# Shaping a minibinder for a Trichoderma tautomerase-family protein

How does a small protein grip a surface that is oily in some places and charged in others? Our target, a tautomerase cis-CaaD-like domain-containing protein from Trichoderma, presents hydrophobic side chains and exposed backbone among aspartates and glutamates. Burying hydrophobic surface generally pays, but polar groups that lose their water need new partners.

Target sequence: MPHWLVYHPPSAYADDESKDALVKAVTDFYLGIGLPAFYVVINFIKVAHEDFYVGGARRGPDDKPFVRFTINHVAHNYPDDDQIKREAGDAFNQLLTPLMKGKYDWEFHISETDRRLWKINGFTPPEEDSEGQELWAKENSPVPY

Starting binder, 63 residues: MSEFEREVEKLSPRSRRFVRSSEEYKGAPSIQEILNKVEEAIEKGEDLEEAVNKLIVIYGYGA

Computed backbone of the complex, before any changes:
Amino acid sequence: MPHWLVYHPPSAYADDESKDALVKAVTDFYLGIGLPAFYVVINFIKVAHEDFYVGGARRGPDDKPFVRFTINHVAHNYPDDDQIKREAGDAFNQLLTPLMKGKYDWEFHISETDRRLWKINGFTPPEEDSEGQELWAKENSPVPY
Amino acid sequence: MSEFEREVEKLSPRSRRFVRSSEEYKGAPSIQEILNKVEEAIEKGEDLEEAVNKLIVIYGYGA
């Protein structure tokens, strides 16, 4: 279950078009690797200019906006392998670069949590690569399995 | 049928589904890179099932 926290100043993502572009790019990526669409949760979290600090300085309304992503992968943990983790980071960098480059300064990291600590609408989610997950993808909803 | 299509049809159901999902969403930048790596593995004569399994580990969720 990917949960994206998109921390941004009021000067970034000020219109629905820019939000929709990010949402589509991220959702299509996860759909393309086989996840149910409803697993993708994206929250835009507005941080007032007076509260947004980078390198000890505030990013004011006339400064280049800084967008900070926390990408939480609740159900998927990468093996402890340098190459795999670097390639995973590169994949998300490639996903985000067209949306960020030239517009914003930006940073992301991926955090991982144990799938056994995950519930949706009170259900225990089905295992990866299971008939249950295929059913949830088809229904685009948590259902009995 | 192209060499790509012939080789993808030989994959396990899980690996084939992953590639077919990627094909459906190939307009997304990182998804096109997945397909490029599958094509490269075919061209180099690599073990395609193993190559796709590595991609599933790297990219993700539920394929």

The structures here are modelled and the outcomes computed rather than measured, so read every effect on binding as a prediction.

At the outset, the binder's second and third helices meet the target helix carrying Phe29, Gly32 and Ile33, while its fourth reaches target Ile84, Glu87 and Ala91. Each step modifies the parent sequence, the best design so far, and is compared with it.

## Step 1. Positions 22, 25 and 33

Binder Ser22 hydrogen-bonds to the backbone of target Gly32, Tyr25 lies against target Asp28, Leu31 and Gly32, and Glu33 meets target Gln94. What happens if we change serine 22 to alanine, tyrosine 25 to glutamine and glutamate 33 to lysine?

Result: Computed binding goes down sharply, and the parent stays. No reliable bound arrangement emerges. Losing a hydroxyl and an aromatic ring could both matter, but the three changes share the outcome.

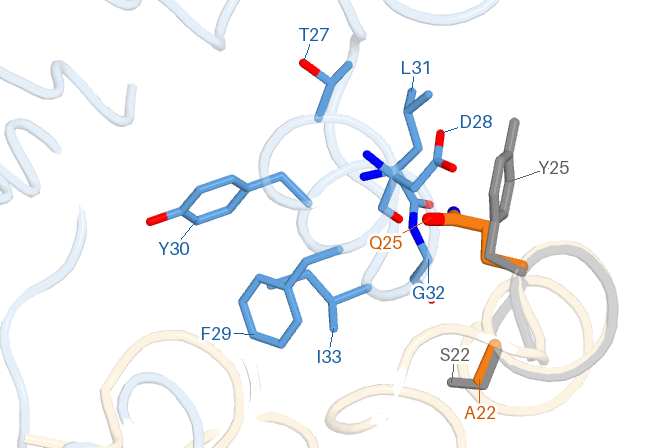
Tyrosine 25 to glutamine and serine 22 to alanine are overlaid on the parent's pose, with old side chains gray, new ones orange, and target residues including Asp28, Leu31 and Gly32 blue. Dashes in these pictures mark polar contacts in a single prediction; the text follows the consensus of the predictions, so the two can differ.

## Step 2. Position 25

Can a smaller ring cover target Asp28, Leu31 and Gly32? We change tyrosine 25 to histidine.

Result: The variant is inferior by the score and is set aside. Its placement is uncertain, though histidine plausibly offers too little surface for this patch.

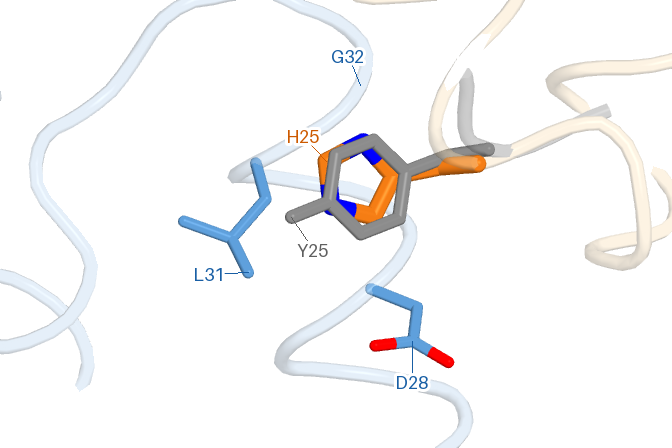
Tyrosine 25 to histidine appears beside target Asp28, Leu31 and Gly32.

## Step 3. Positions 14 and 33

Binder Arg14 forms a salt bridge with target Asp129, and Glu33 touches target Gln94. What follows from changing arginine 14 to glutamine and glutamate 33 to arginine?

Result: This is expected to be a weaker binder, so neither change is kept. The model cannot place it reliably. Neutral glutamine cannot maintain the salt bridge, which may be the cost, although position 33 could contribute.

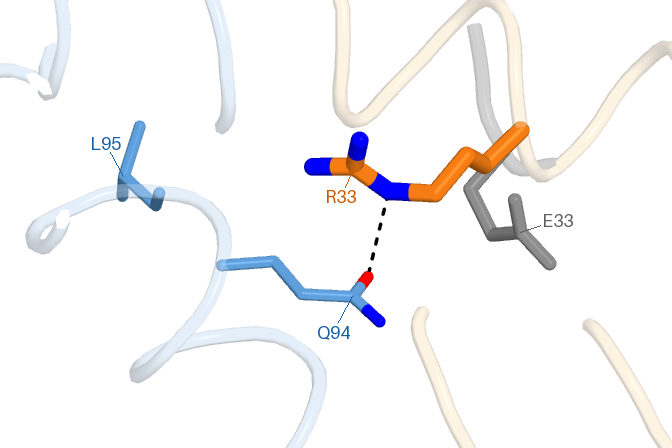
Glutamate 33 to arginine is shown with target Gln94 and Leu95.

## Step 4. Position 58

Binder Ile58 rests on target Ile84, Glu87 and Ala88, and its backbone hydrogen-bonds to target Tyr78. How does isoleucine 58 to aspartate fare?

Result: The change is computed to be strongly unfavorable and is dropped. No dependable complex is predicted, probably because a negative charge replaces hydrophobic packing right beside acidic target Glu87.

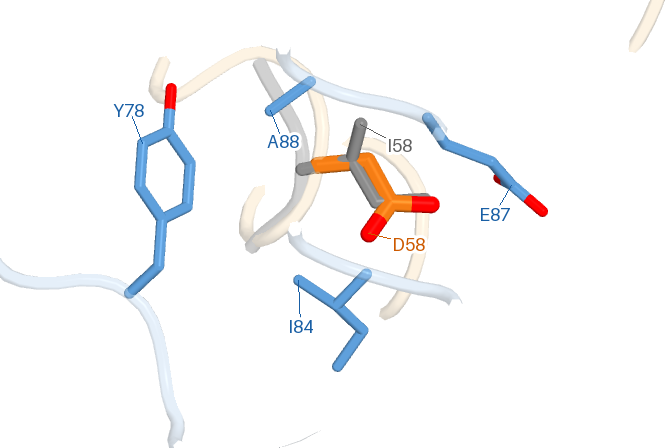
Isoleucine 58 to aspartate is overlaid on the parent's pose near target Tyr78, Ile84, Glu87 and Ala88.

## Step 5. Position 22

Binder Ser22 bonds to the backbone of target Gly32 through both its side chain and its own backbone. What if we change serine 22 to proline?

Result: Computed binding goes down steeply, leaving the parent in place, and the bound geometry is unresolved. Proline lacks both the hydroxyl and the backbone NH, so it likely forfeits those bonds and may distort the helix.

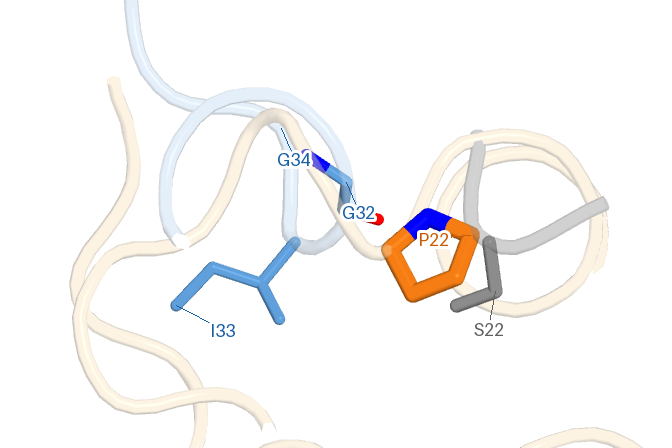
Serine 22 to proline is overlaid on the parent's pose beside target Gly32, Ile33 and Gly34.

## Step 6. Positions 33 and 62

Binder Glu33 contacts target Gln94, while in the binder's tail the Gly62 backbone hydrogen-bonds to target Glu128. What do you expect from glutamate 33 to glutamine with glycine 62 to serine?

Result: By the score, the pair is inferior and goes no further. There is no trustworthy placement to explain why. The tail may need glycine's flexibility, but neither change is tested alone.

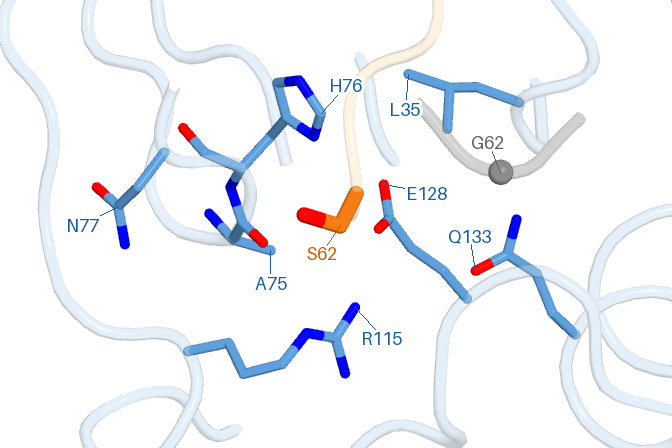
Glycine 62 to serine is overlaid on the parent's pose near target Leu35, His76 and Glu128.

## Step 7. Positions 18, 59 and 62

Binder Phe18 touches target Ile33, Tyr59 sits against target Phe29 and Ala91, and Gly62 bonds to target Glu128. Suppose we change phenylalanine 18 to asparagine, tyrosine 59 to phenylalanine and glycine 62 to phenylalanine. Which way does the prediction move?

Result: A much weaker binder is expected, and we keep the parent. With no credible bound structure, we can only suspect lost hydrophobic cover at 18, the missing hydroxyl at 59 or crowding at 62.

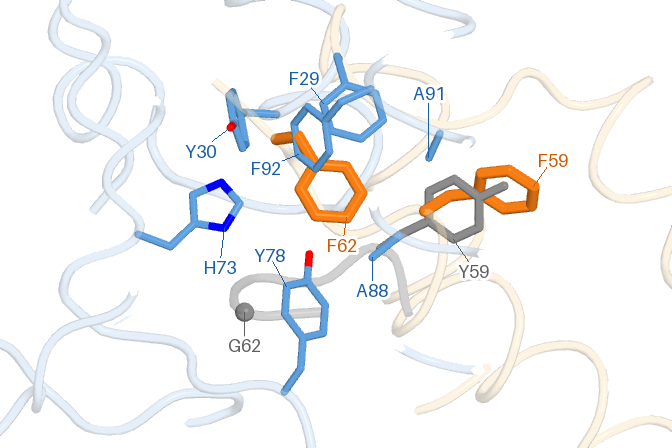
Glycine 62 to phenylalanine and tyrosine 59 to phenylalanine are overlaid on the parent's pose near target Phe29, Tyr78 and Ala91.

## Step 8. Position 61

Tyr61, in the binder's tail, leans on target Ile33. What does changing tyrosine 61 to alanine do?

Result: Computed binding goes up, and Ala61 enters the parent sequence. It only grazes target His76, and three other contacts disappear: binder Arg17 with target Asp129, Ile58 with target Ile84, and Gly62 with target Glu128. The contacts do not explain the gain. Perhaps the tail settles more easily without the bulky ring.

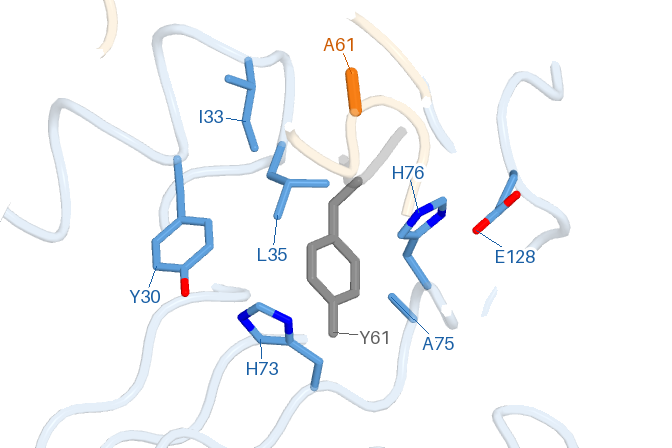
Tyrosine 61 to alanine is shown with target Ile33, Leu35, His76 and Glu128.

## Step 9. Position 17

Binder Arg17 lies against target Glu134 and forms a salt bridge with it. How about arginine 17 to aspartate?

Result: The modelled interface deteriorates, so arginine stays. Asp17 finds no lasting partner, although binder Ser30 and Ile58 gain contacts with target Ala91 and Ile84, respectively. A short, negative side chain probably suits this acidic patch poorly.

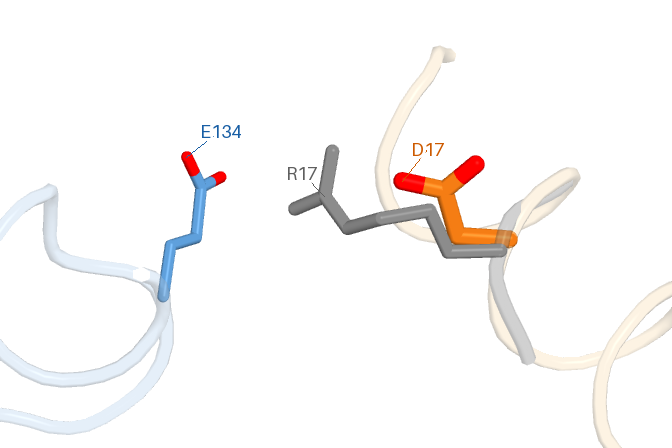
Arginine 17 to aspartate appears with target Glu134.

## Step 10. Position 25

Binder Tyr25 still covers target Asp28, Leu31 and Gly32. What does tyrosine 25 to glutamine do by itself?

Result: It is computed to be unfavorable, and tyrosine remains. Gln25 touches the same residues, and binder Pro29 gains contact with target Leu95, so the list of partners does not explain the decline. Since histidine also falls short, tyrosine's broad ring may simply cover the patch better.

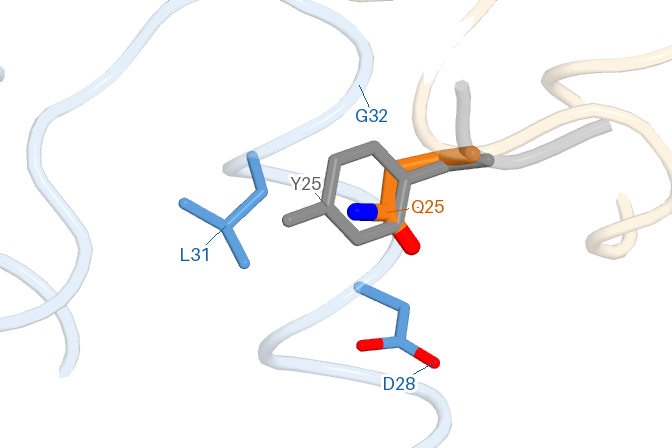
Tyrosine 25 to glutamine is drawn against target Asp28, Leu31 and Gly32.

## Step 11. Positions 21, 29 and 57

Binder Ser21 brushes target Leu31, Gly32 and Gly34, Pro29 skims target Gln94 and Pro98, and Val57 rests on target Pro79 and Ile84. What comes of enlarging all three, with serine 21 to threonine, proline 29 to phenylalanine and valine 57 to phenylalanine?

Result: Computed binding goes down, and the parent stands. Binder Thr21 meets target Gly32, binder Phe29 meets target Gln94, and Phe57 meets target His76 and Pro79. However, binder Tyr25 leaves target Asp28, and Ser30 loses its hydrogen bonds to the backbone of target Ala91 and Leu95. The added bulk may displace useful neighbors.

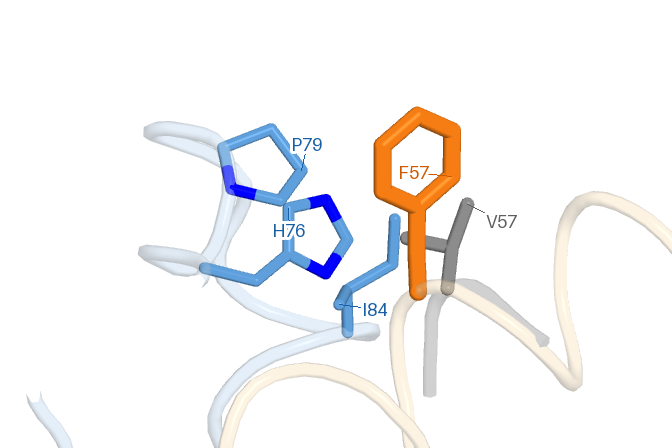
Valine 57 to phenylalanine is shown with target His76, Pro79 and Ile84.

## Step 12. Positions 22, 58 and 61

Binder Ser22 bonds to target Gly32, Ile58 contacts target Glu87 and Ala88, and Ala61 just reaches target His76. Where do serine 22 to methionine, isoleucine 58 to arginine and alanine 61 to methionine take us?

Result: The variant is far inferior by the score and is discarded. It has no well-defined position on the target. Longer side chains may obstruct close approach, though we cannot single one out.

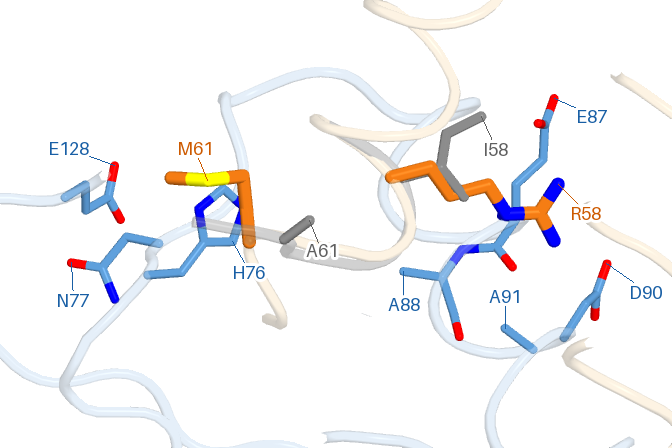
Alanine 61 to methionine and isoleucine 58 to arginine are overlaid on the parent's pose near target His76, Glu87 and Ala88.

## Step 13. Positions 29 and 58

Binder Pro29 lightly touches target Gln94 and Pro98, and Ile58 sits on target Glu87 and Ala88. What about proline 29 to glutamine with isoleucine 58 to valine?

Result: Computed binding is essentially unchanged, and the parent is retained. Gln29 settles against target Gln94 and Pro98, while Val58 keeps only target Glu87. Both changes may be tolerated, or a gain may offset a loss.

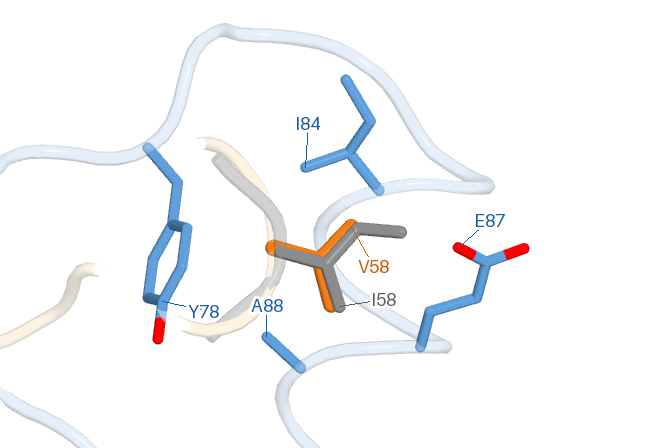
Isoleucine 58 to valine appears with target Tyr78, Ile84, Glu87 and Ala88.

## Step 14. Position 57

Binder Val57 lies against target Pro79 and Ile84. What happens when we change valine 57 to aspartate?

Result: The modelled interface improves, and Asp57 joins the parent sequence. It keeps both contacts, and binder Ile58 regains target Ile84. Unlike position 58, this spot may leave a carboxylate access to water or polar partners, and the restored packing next door may help.

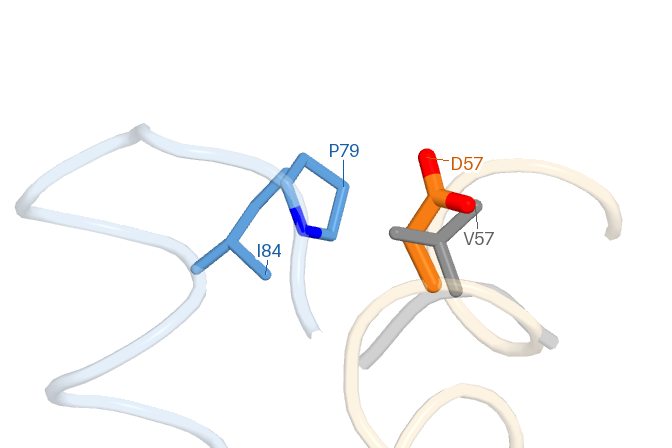
Valine 57 to aspartate is shown beside target Pro79 and Ile84.

## Step 15. Positions 30 and 63

Binder Ser30 touches target Phe29 and hydrogen-bonds to the backbone of target Ala91. Binder Ala63 touches target Leu35 and bonds backbone to backbone with target Ala75. How do serine 30 to valine and alanine 63 to serine fare?

Result: Together they are superior by the score, and both are carried forward. Val30 contacts target Phe29, Gln94 and Leu95. Ser63 keeps target Leu35, shifts its backbone bond to target Met1 and adds a hydrogen bond to target Glu128. The gain could come from hydrophobic burial, a better anchored tail or both.

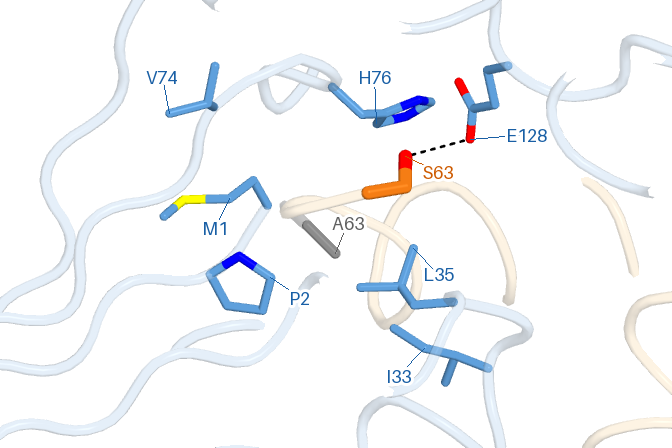
Alanine 63 to serine is drawn with target Met1, Leu35 and Glu128.

## Step 16. Positions 18, 28 and 54

Binder Phe18 rests on target Ile33, whereas Ala28 only grazes target Asp28 and Lys54 hardly reaches target Gln83 and Glu87. What is your guess for phenylalanine 18 to methionine, alanine 28 to methionine and lysine 54 to arginine?

Result: The variant is expected to be a stronger binder and becomes the parent sequence. Met18 retains target Ile33, Met28 spreads over target Ala25, Asp28 and Phe29, and Arg54 lies on target Ile84 while forming a salt bridge with Glu87.

Binder Lys37 also pairs with that glutamate, Ser21 closes on target Gly32, and Val30 trades target Leu95 for Ala91, while Arg17 loses its packing against target Glu134. Wider hydrophobic coverage and charge pairing plausibly help, but the credit belongs to the set.

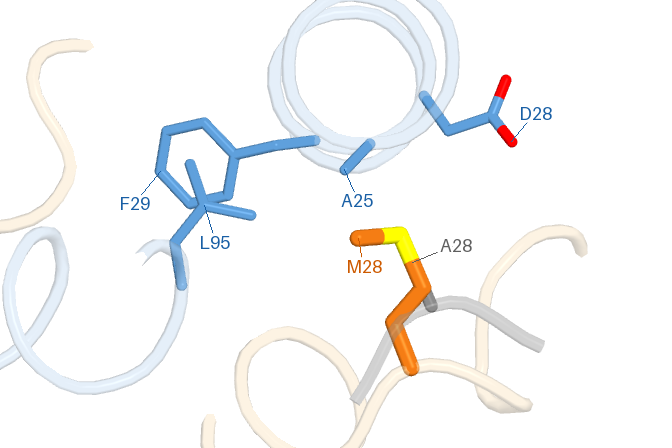
Alanine 28 to methionine appears with target Ala25, Asp28, Phe29 and Leu95.

## Step 17. Positions 13, 31 and 56

Binder Pro13 has no consistent target contact, Ile31 sits against target Phe29 and Gly32, and Ile56 brushes target His76. What follows from proline 13 to phenylalanine, isoleucine 31 to phenylalanine and isoleucine 56 to alanine?

Result: The modelled interface deteriorates greatly, and none of the changes is kept. Phe13 skims target Glu134, Phe31 adds target Ile33 to the earlier contacts, and Ala56 holds no partner. Binder Met18 loses target Ile33. At target Gly32, binder Ser21 exchanges packing for a hydrogen bond, and Ser22 loses its backbone-to-backbone bond. The ring at 31 may wedge the second helix aside, though its effect is not isolated.

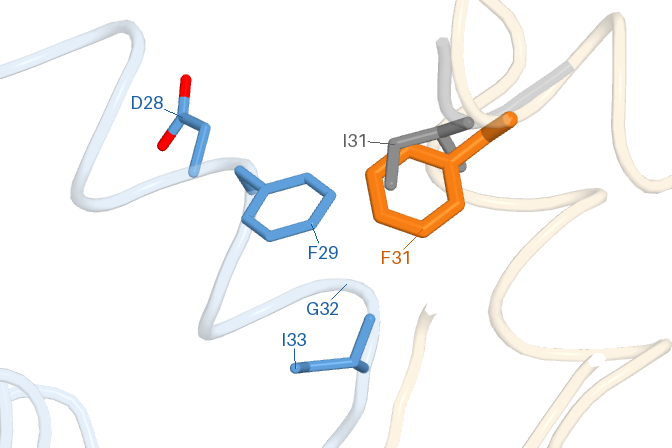
Isoleucine 31 to phenylalanine is shown with target Asp28, Phe29, Gly32 and Ile33.

## The resulting design

The best design comes from step 16 and is far superior to the start by the score, with a confidently predicted interface. Its new residues are Met18, Met28, Val30, Arg54, Asp57, Ala61 and Ser63. In this model, Asp57 also hydrogen-bonds to target His76, and Ala61 contacts target Ile33.

Final sequence: MSEFEREVEKLSPRSRRMVRSSEEYKGMPVIQEILNKVEEAIEKGEDLEEAVNRLIDIYGAGS

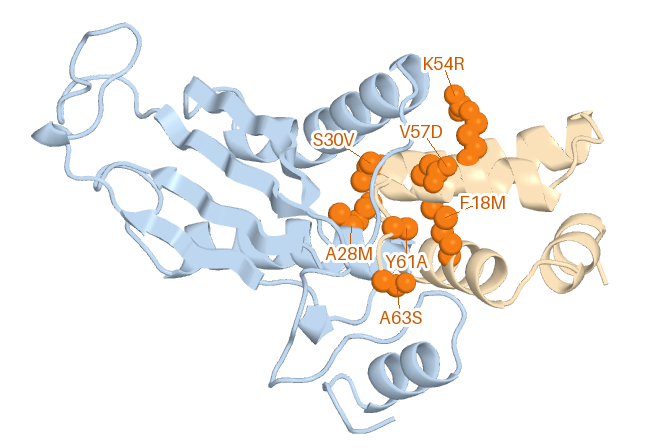
The whole final complex shows the target in pale blue and the binder in pale orange, with side chains that differ from the start as orange spheres.

## What does this target want from a binder?

The predictions favor closely fitted hydrophobic cover around target Phe29, Gly32 and Ile33, supplied by binder Met18, Tyr25, Met28, Val30, Ile31 and Tyr59. Tyrosine at 25 outperforms both histidine and glutamine, and a small serine at 22 bonds to the exposed target backbone.

Around that core, they favor positive side chains facing the target's acids: binder Arg14 toward Glu128 and Asp129, Arg17 toward Glu134, and Lys37 and Arg54 toward Glu87. On the fourth helix, neighbors have different needs, with aspartate preferred to valine at 57 and a branched hydrophobic residue preferred at 58. In the tail, alanine suits position 61 better than tyrosine.

They argue against aspartate at 17 or 58, proline at 22 and, less certainly because those changes come in groups, extra bulk at 22, 31, 57 or 62. A new contact appears worthwhile chiefly when it leaves the hydrogen bonds and packing around target Gly32 intact.